# Shaping a Minibinder Interface for FliT

The target was the flagellar protein FliT from Bacillaceae.

Target sequence: MSPLERFYETTAKLVQVLEGTFDRDEKILLLDKLLAERDVLLKEIKRPDPEEAELAEKVIKLNQKLDTLLAKEKTLIQKDLKDLKNRKEKSDMYQNPYASVSVDGMFYDKRN

Starting binder sequence: QDIWNFIEQIREMNAFNQVYIITLIIGLKYKKKMEKAEEEEDEEKLEEIEEELEEAMEEFEIIQEELKDGDPEAKDKFKKNKKELKELLQ

A model of the two together, with the target as the first chain:
């Protein structure tokens, strides 16, 4: 199997992982492993033969799909980090309300 | 030029893919750190982790540029983040 064929297969596995039902921890570690394997294959890839032109085009198109899926995962992790940061800001605000000892009475009067 | 364009194109695409995985590794590492600190109810640790994350996100853009240039220091920084994540997942 040529390095280009192996690169295509590894790219397909990356897409399968991203489209699959893996737990996020396992997904990210699998992606890292597969991308490391692909990076090695990239060093072996030479100028495609004319007979490999169709495979080269398939690789580019499949990697465009991979890029889209990875960008979505990046967005999701960035949102999680943002949510965790906002949660800390909420925690700081909750500490301040407890400094107002009469919040309990006011809370019941307005909510009841 | 189609052949030359392919090699340059796939190298560039691979570099972007590596940038995405670096972001995922760093993000997951800090998510796990924050979850552990929350479980332990350690507010000071949570604040420290948030400050580390902000510094790491600023450094991330530098790692991205270095990785595109093939800088060995970028690989070392990436390796370090992967090792730390694996320790947290144990």
């Amino acid at each position: 199997m040529s390095p280009l064929e192996r690169f295509y297969e590894t790219t397909a596995k990356l897409v399968q992982v991203l489209e699959g039902t893996f737990d996020r921890d396992e997904k990210i570690l699998l992606l890292d492993k597969l991308l490391a394997e692909r990076d090695v294959l990239l060093k072996e890839i030479k100028r495609p033969d004319p007979e490999e032109a169709e495979l080269a085009e398939k690789v580019i198109k499949l990697n465009q799909k991979l890029d889209t899926l990875l960008a979505k995962e990046k967005t999701l992790i960035q949102k999680d980090l943002k949510d965790l940061k906002n949660r800390k800001e909420k925690s700081d605000m909750y500490q301040n309300p407890y400094a107002s000892v009469s919040v309990d009475g006011m809370f019941y009067d307005k909510r009841n | 030029q189609d052949i030359w364009n392919f090699i340059e194109q796939i190298r560039e695409m691979n570099a972007f893919n590596q940038v995405y995985i670096i972001t995922l590794i760093i993000g997951l590492k800090y998510k796990k750190k924050m979850e552990k600190a929350e479980e332990e109810e350690d507010e000071e640790k949570l604040e420290e982790i948030e400050e580390e994350l902000e510094e790491a996100m600023e450094e991330f853009e530098i790692i991205q540029e270095e990785l595109k240039d093939g800088d060995p220091e970028a690989k070392d920084k990436f390796k370090k983040n992967k090792k730390e994540l694996k320790e947290l997942l144990q």

All structures and binding effects were predicted by computer, and none was measured.

## Along the binder's first helix

The Leu24→His/Tyr30→His mutant showed a large loss of predicted affinity against the starting design, the initial baseline. Leu24 had nestled among target Ile28, Glu73, Lys74 and Ile77, whereas histidine kept only Glu73. Position 30 scarcely met FliT in either form, so lost nonpolar packing at position 24 may have contributed.

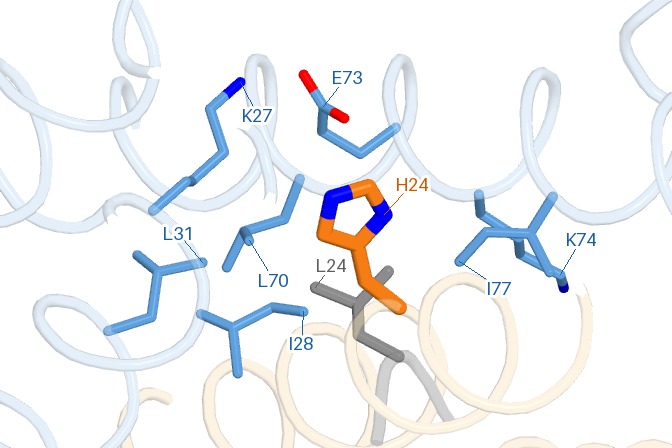
Leu24→His near target Ile28, Glu73, Lys74 and Ile77, with the old side chain gray, the new one orange and target residues blue. Each close-up shows one of several predicted models, with close polar atoms joined by dashes; the discussion ignores those that don't recur across predictions.

Phe6→Lys/Asn14→Ser was predicted to perform far worse than the baseline. The phenyl ring had covered a hydrophobic patch of target Leu4, Pro48, Ala56, Val59 and Ile60, of which charged lysine reached only Ile60. The shorter Ser14 kept a hydrogen bond to target Asp39 but lost Arg38 and Leu42.

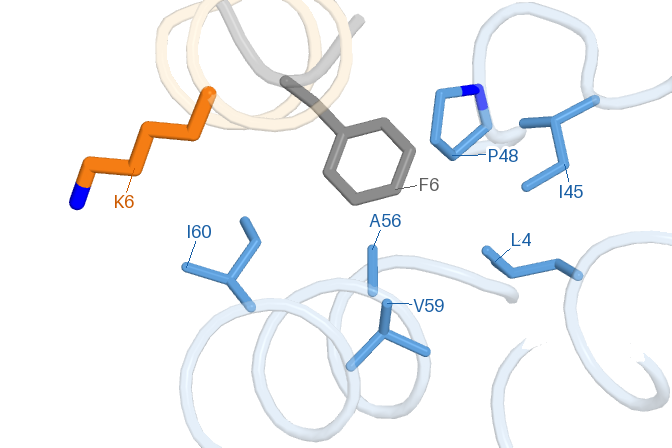
Phe6→Lys near target Leu4, Pro48 and Ile60.

Phe6→His/Ile21→Val looked like a far worse binder in the predictions. Valine preserved the contacts with target Leu31, Asp32 and Leu35, while histidine retained only Ile60. Both polar replacements for Phe6 had thus abandoned the same patch, suggesting that it needed a large hydrophobic side chain.

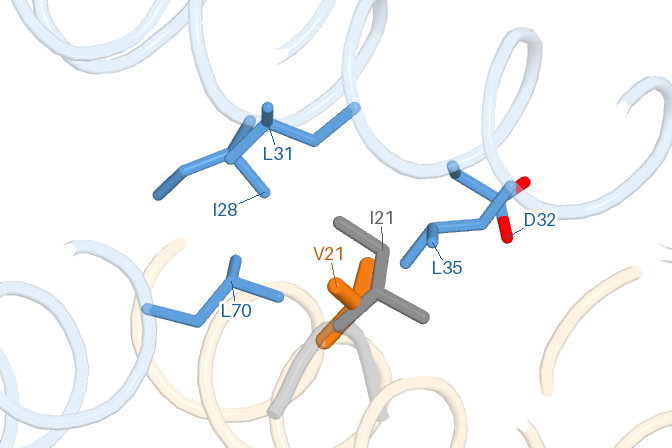
Ile21→Val near target Leu31, Asp32 and Leu35.

Gln9→Asp/Lys75→Arg lowered predicted affinity. Glutamine had rested against target Ile60, which the shorter, charged aspartate only grazed. Position 75, on the binder's third helix, had no lasting contact with FliT before or after.

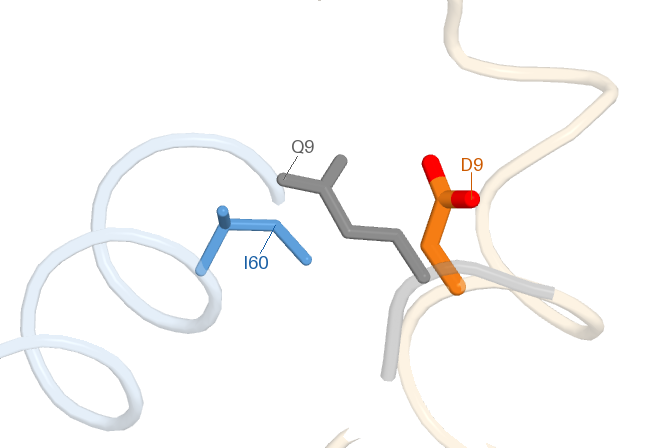
Gln9→Asp beside target Ile60.

The Ile3→Tyr/Tyr20→Trp form was modelled as performing worse than the baseline. Tyr3 found target Ala53, but Trp20 gave up target Leu70 and Ala71 and held only Lys74. The larger ring may have fitted this surface poorly.

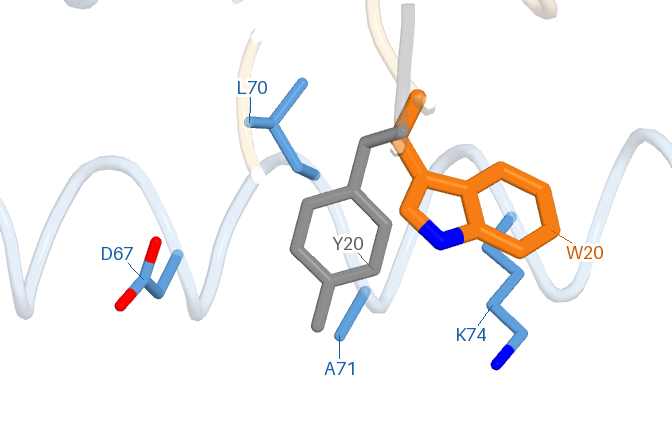
Tyr20→Trp near target Leu70, Ala71 and Lys74.

Lys32→Tyr/Glu38→Tyr looked neither better nor worse in predicted binding and was not kept. Salt bridges to target Asp25 and Arg87 disappeared. Instead, Tyr32 leaned on target Arg24, while Tyr38 met Leu84 and Arg87 and hydrogen-bonded to the Leu84 backbone, apparently an even trade.

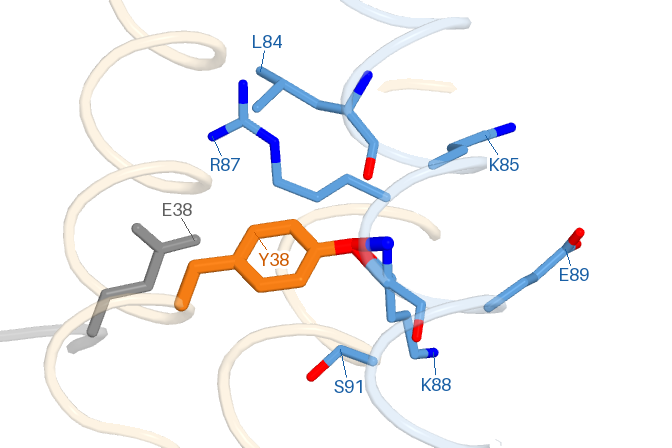
Glu38→Tyr near target Leu84 and Arg87.

Leu24→Val/Glu38→Lys brought a loss of predicted affinity. The shorter valine no longer reached target Ile28, and Lys38 replaced the salt bridge to target Arg87 with a meeting of positive charges. Either could have been costly.

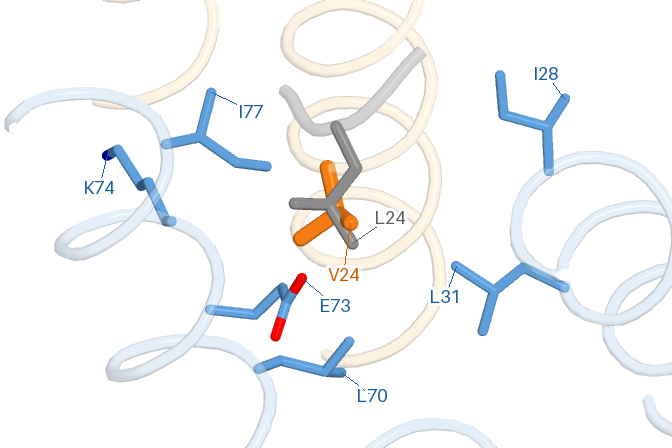
Leu24→Val near target Ile28, Glu73 and Ile77.

Tyr20→Leu/Leu28→Thr was predicted to outperform the starting design and became the baseline. Leu20 kept target Leu70, a natural hydrophobic partner, while releasing Ala71 and Lys74. Thr28 retained target Ile28 and exchanged Asp25 for Arg24; a small polar residue may have suited these charged surroundings. Binder Asn17 also gained target Leu66 and a hydrogen bond to Asp67, although binder Leu24 lost target Ile28 and Ile77. Neither swap could be credited alone.

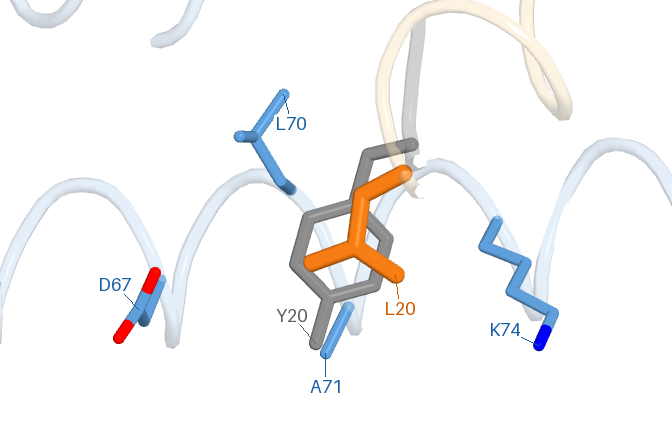
Tyr20→Leu near target Leu70, Ala71 and Lys74.

## The middle of the interface and its charged flank

Ile21→Met/Glu61→Arg looked like a worse binder than the new baseline in the predictions. Methionine kept target Leu31 and Leu35 but traded Leu70 for Ile28 and Asp32. On the second helix, Arg61 forfeited glutamate's salt bridge to target Lys74 and hydrogen bond to Gln78, a plausible cost of reversing the charge.

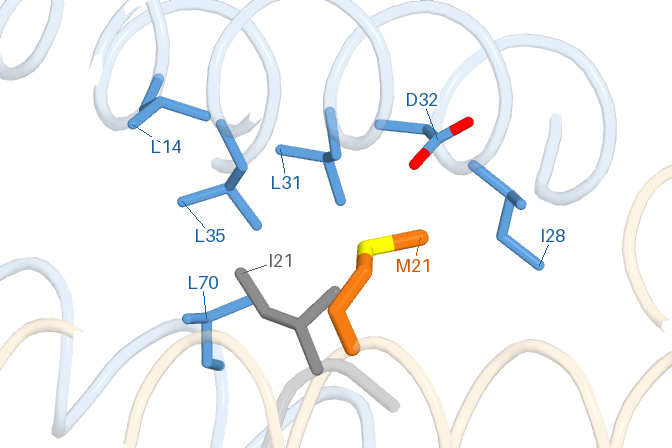
Ile21→Met near target Leu31, Leu35 and Leu70.

Ile25→Gln/Glu38→Thr left predicted affinity about level, and the baseline stood. Gln25 maintained contact with target Ile28 but not Asp32. In this baseline Glu38 only brushed target Leu84 and Arg87, so the disengaged threonine probably sacrificed little.

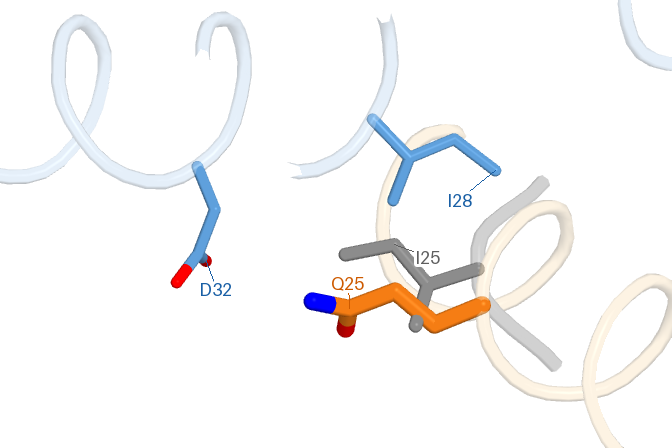
Ile25→Gln near target Ile28 and Asp32.

The Leu24→Lys/Glu54→His form was computed to perform on a par with the baseline and was set aside. The binder shifted on FliT, with Lys24 leaving target Glu73 and Lys74 to lie along Ile28 and Ile77 and pair with Asp80, despite the nearby positive Arg24. His54 lost a salt bridge to target Lys85, and binder Phe6 slipped off much of its patch. Similar outcomes thus concealed different interfaces.

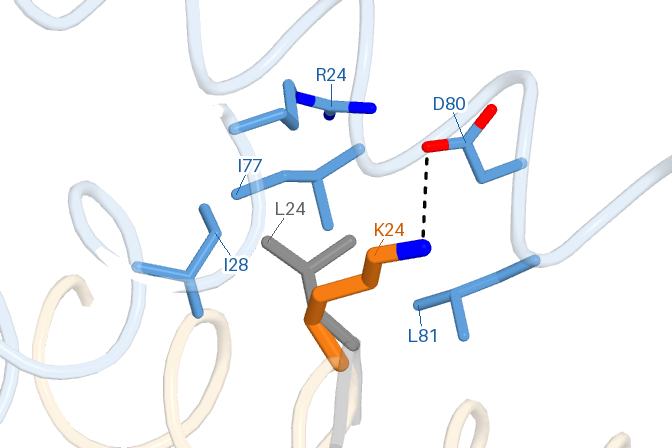
Leu24→Lys near target Arg24, Ile77 and Asp80, with the old binder overlaid on the new pose.

Trp4→Asn/Leu24→Glu emerged as a far worse predicted binder. Asn4 largely lost tryptophan's contact with target Arg47. Glu24 placed a negative charge beside target Glu73, where leucine had packed, so repulsion probably added to the damage.

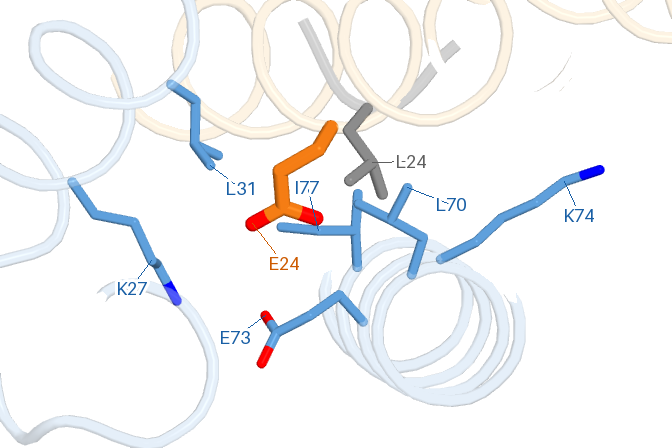
Leu24→Glu near target Glu73 and Lys74.

Ile25→Val/Glu50→Arg reduced predicted affinity. Valine kept target Ile28 and lost Asp32, while Arg50 lay against target Lys85 in place of a salt bridge to Lys88. Since the Gln25 mutant had shed Asp32 without evident penalty, the charge reversal was a reasonable, though unproven, suspect.

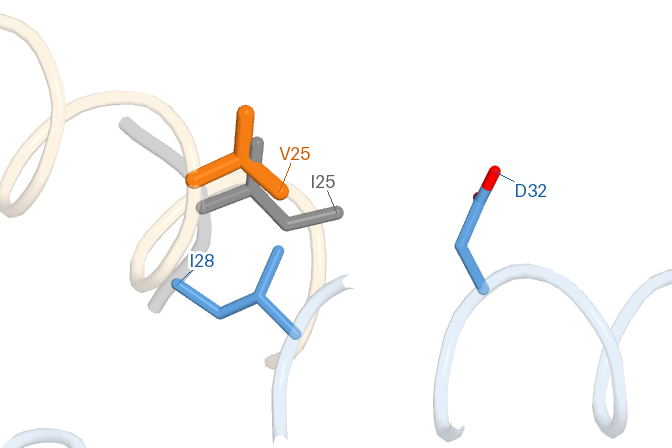
Ile25→Val near target Ile28 and Asp32.

Leu24→Phe/Lys31→Leu was predicted to fare worse than the baseline. Phenylalanine left target Lys74 but spread across Arg24, Lys27, Ile28, Leu31, Glu73 and Ile77. Leu31 on the binder escaped the like charge of target Arg24 and gained Leu84, but surrendered the salt bridge to Asp80. The broader packing may not have repaid that loss.

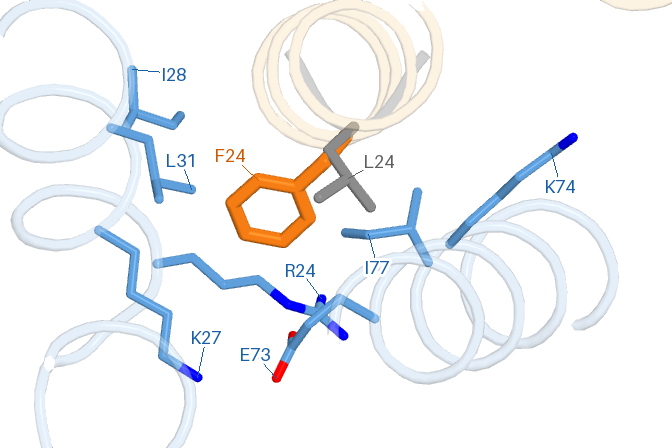
Leu24→Phe near target Lys27, Ile28 and Ile77.

## Toward the two ends of the interface

Ile7→Val/Ile10→Leu looked neither stronger nor weaker in predicted binding and was not adopted. Val7 kept target Lys46 but lost Ile45 and Arg47, while Leu10 added target Phe7 and Ile45 to the existing Leu42 contact. Hydrophobic packing seemed merely redistributed.

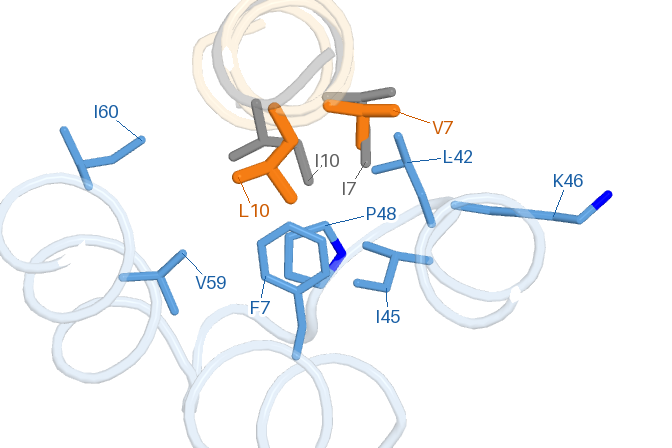
Ile7→Val/Ile10→Leu near target Phe7, Leu42, Ile45 and Lys46.

Ile7→Val/Asn17→Ser gave a gain in predicted affinity and became the baseline. Val7 again held only target Lys46. Serine preserved hydrogen bonds to target Asn63 and Asp67 while dropping Arg38, Leu66 and Leu70. Binder Phe16 and Leu20 now met target Asp67, and binder Lys82 paired with Asp39. The smaller serine perhaps let its neighbors settle closer, although it was never tested alone.

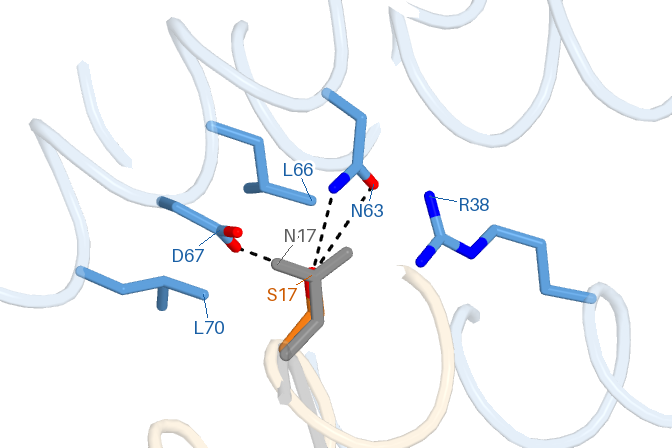
Asn17→Ser near target Arg38, Asn63 and Asp67.

The Ile10→Val/Leu46→Phe form was modelled on a par with this baseline and was not retained. Valine still reached target Phe7 and Leu42, suggesting tolerance for different aliphatic shapes there. Phe46 added target Leu84 to its Lys88 contact without evident benefit.

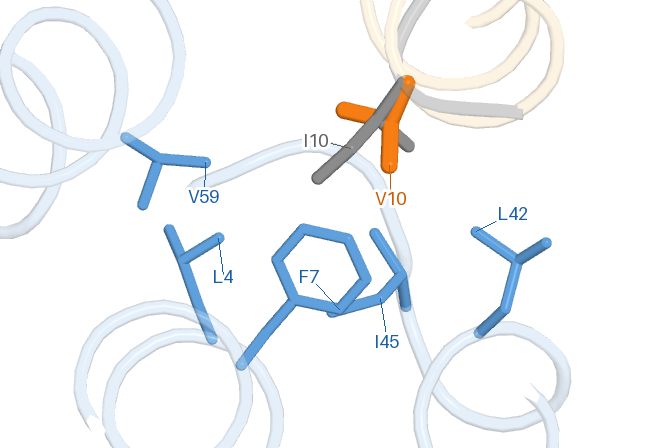
Ile10→Val near target Phe7 and Leu42.

Gly27→Pro/Glu38→Trp appeared neither better nor worse in predicted binding, leaving the baseline unchanged. Proline settled against target Ile77, which glycine had only skimmed, and tryptophan exchanged a salt bridge to target Arg87 for packing against Arg87 and Lys88. Proline usually strains a helix, and the contacts did not explain its tolerance here.

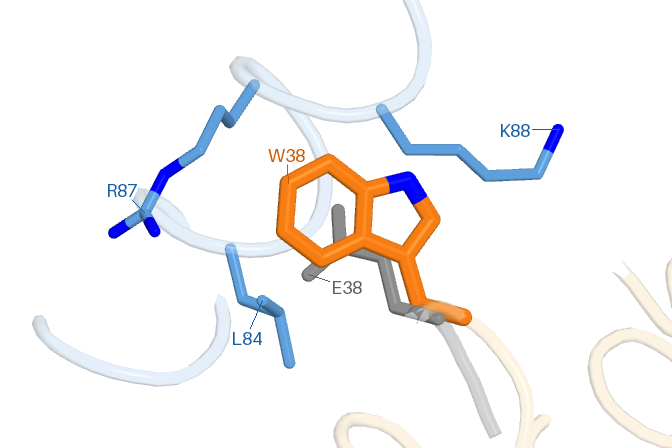
Glu38→Trp near target Arg87 and Lys88.

## The whole interface

The best design carried Ile7→Val/Asn17→Ser/Tyr20→Leu/Leu28→Thr and was predicted to bind better than the start, with a confidently modelled interface.

Final binder sequence: QDIWNFVEQIREMNAFSQVLIITLIIGTKYKKKMEKAEEEEDEEKLEEIEEELEEAMEEFEIIQEELKDGDPEAKDKFKKNKKELKELLQ

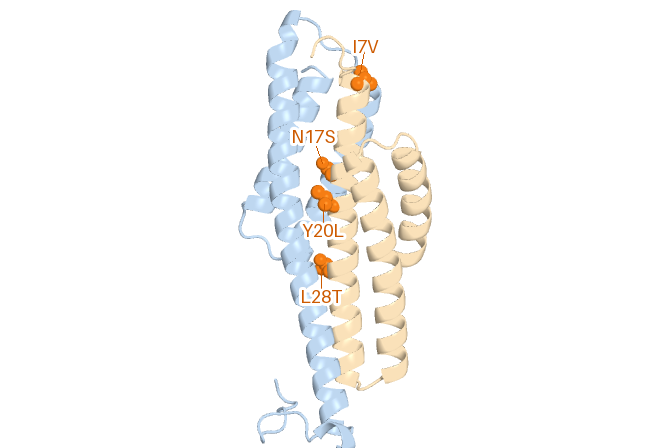
The final complex, with FliT pale blue, the binder pale orange and side chains that differ from the start as orange spheres.

The predictions favored a long first helix that matched FliT's alternating nonpolar and polar surfaces, although paired swaps left each position's preference an inference. On the binder, this meant a large hydrophobic ring at position 6, aliphatic residues at 10 and 21, and hydrogen-bonding side chains at 14 and 17 facing target Arg38, Asp39, Asn63 and Asp67. Smaller residues at 7, 17, 20 and 28 accompanied the gains. Leucine remained the choice at 24, where only the lysine mutant kept pace, in a shifted pose.

Along the flank, the predictions favored complementary charges, with binder Lys31 facing target Asp80 and binder Glu50 and Glu61 left acidic near FliT's lysines, while position 38 accepted several uncharged residues. They disfavored polar residues at 6, aspartate at 9, tryptophan at 20, an acid beside target Glu73, and positive charges at 38, 50 or 61.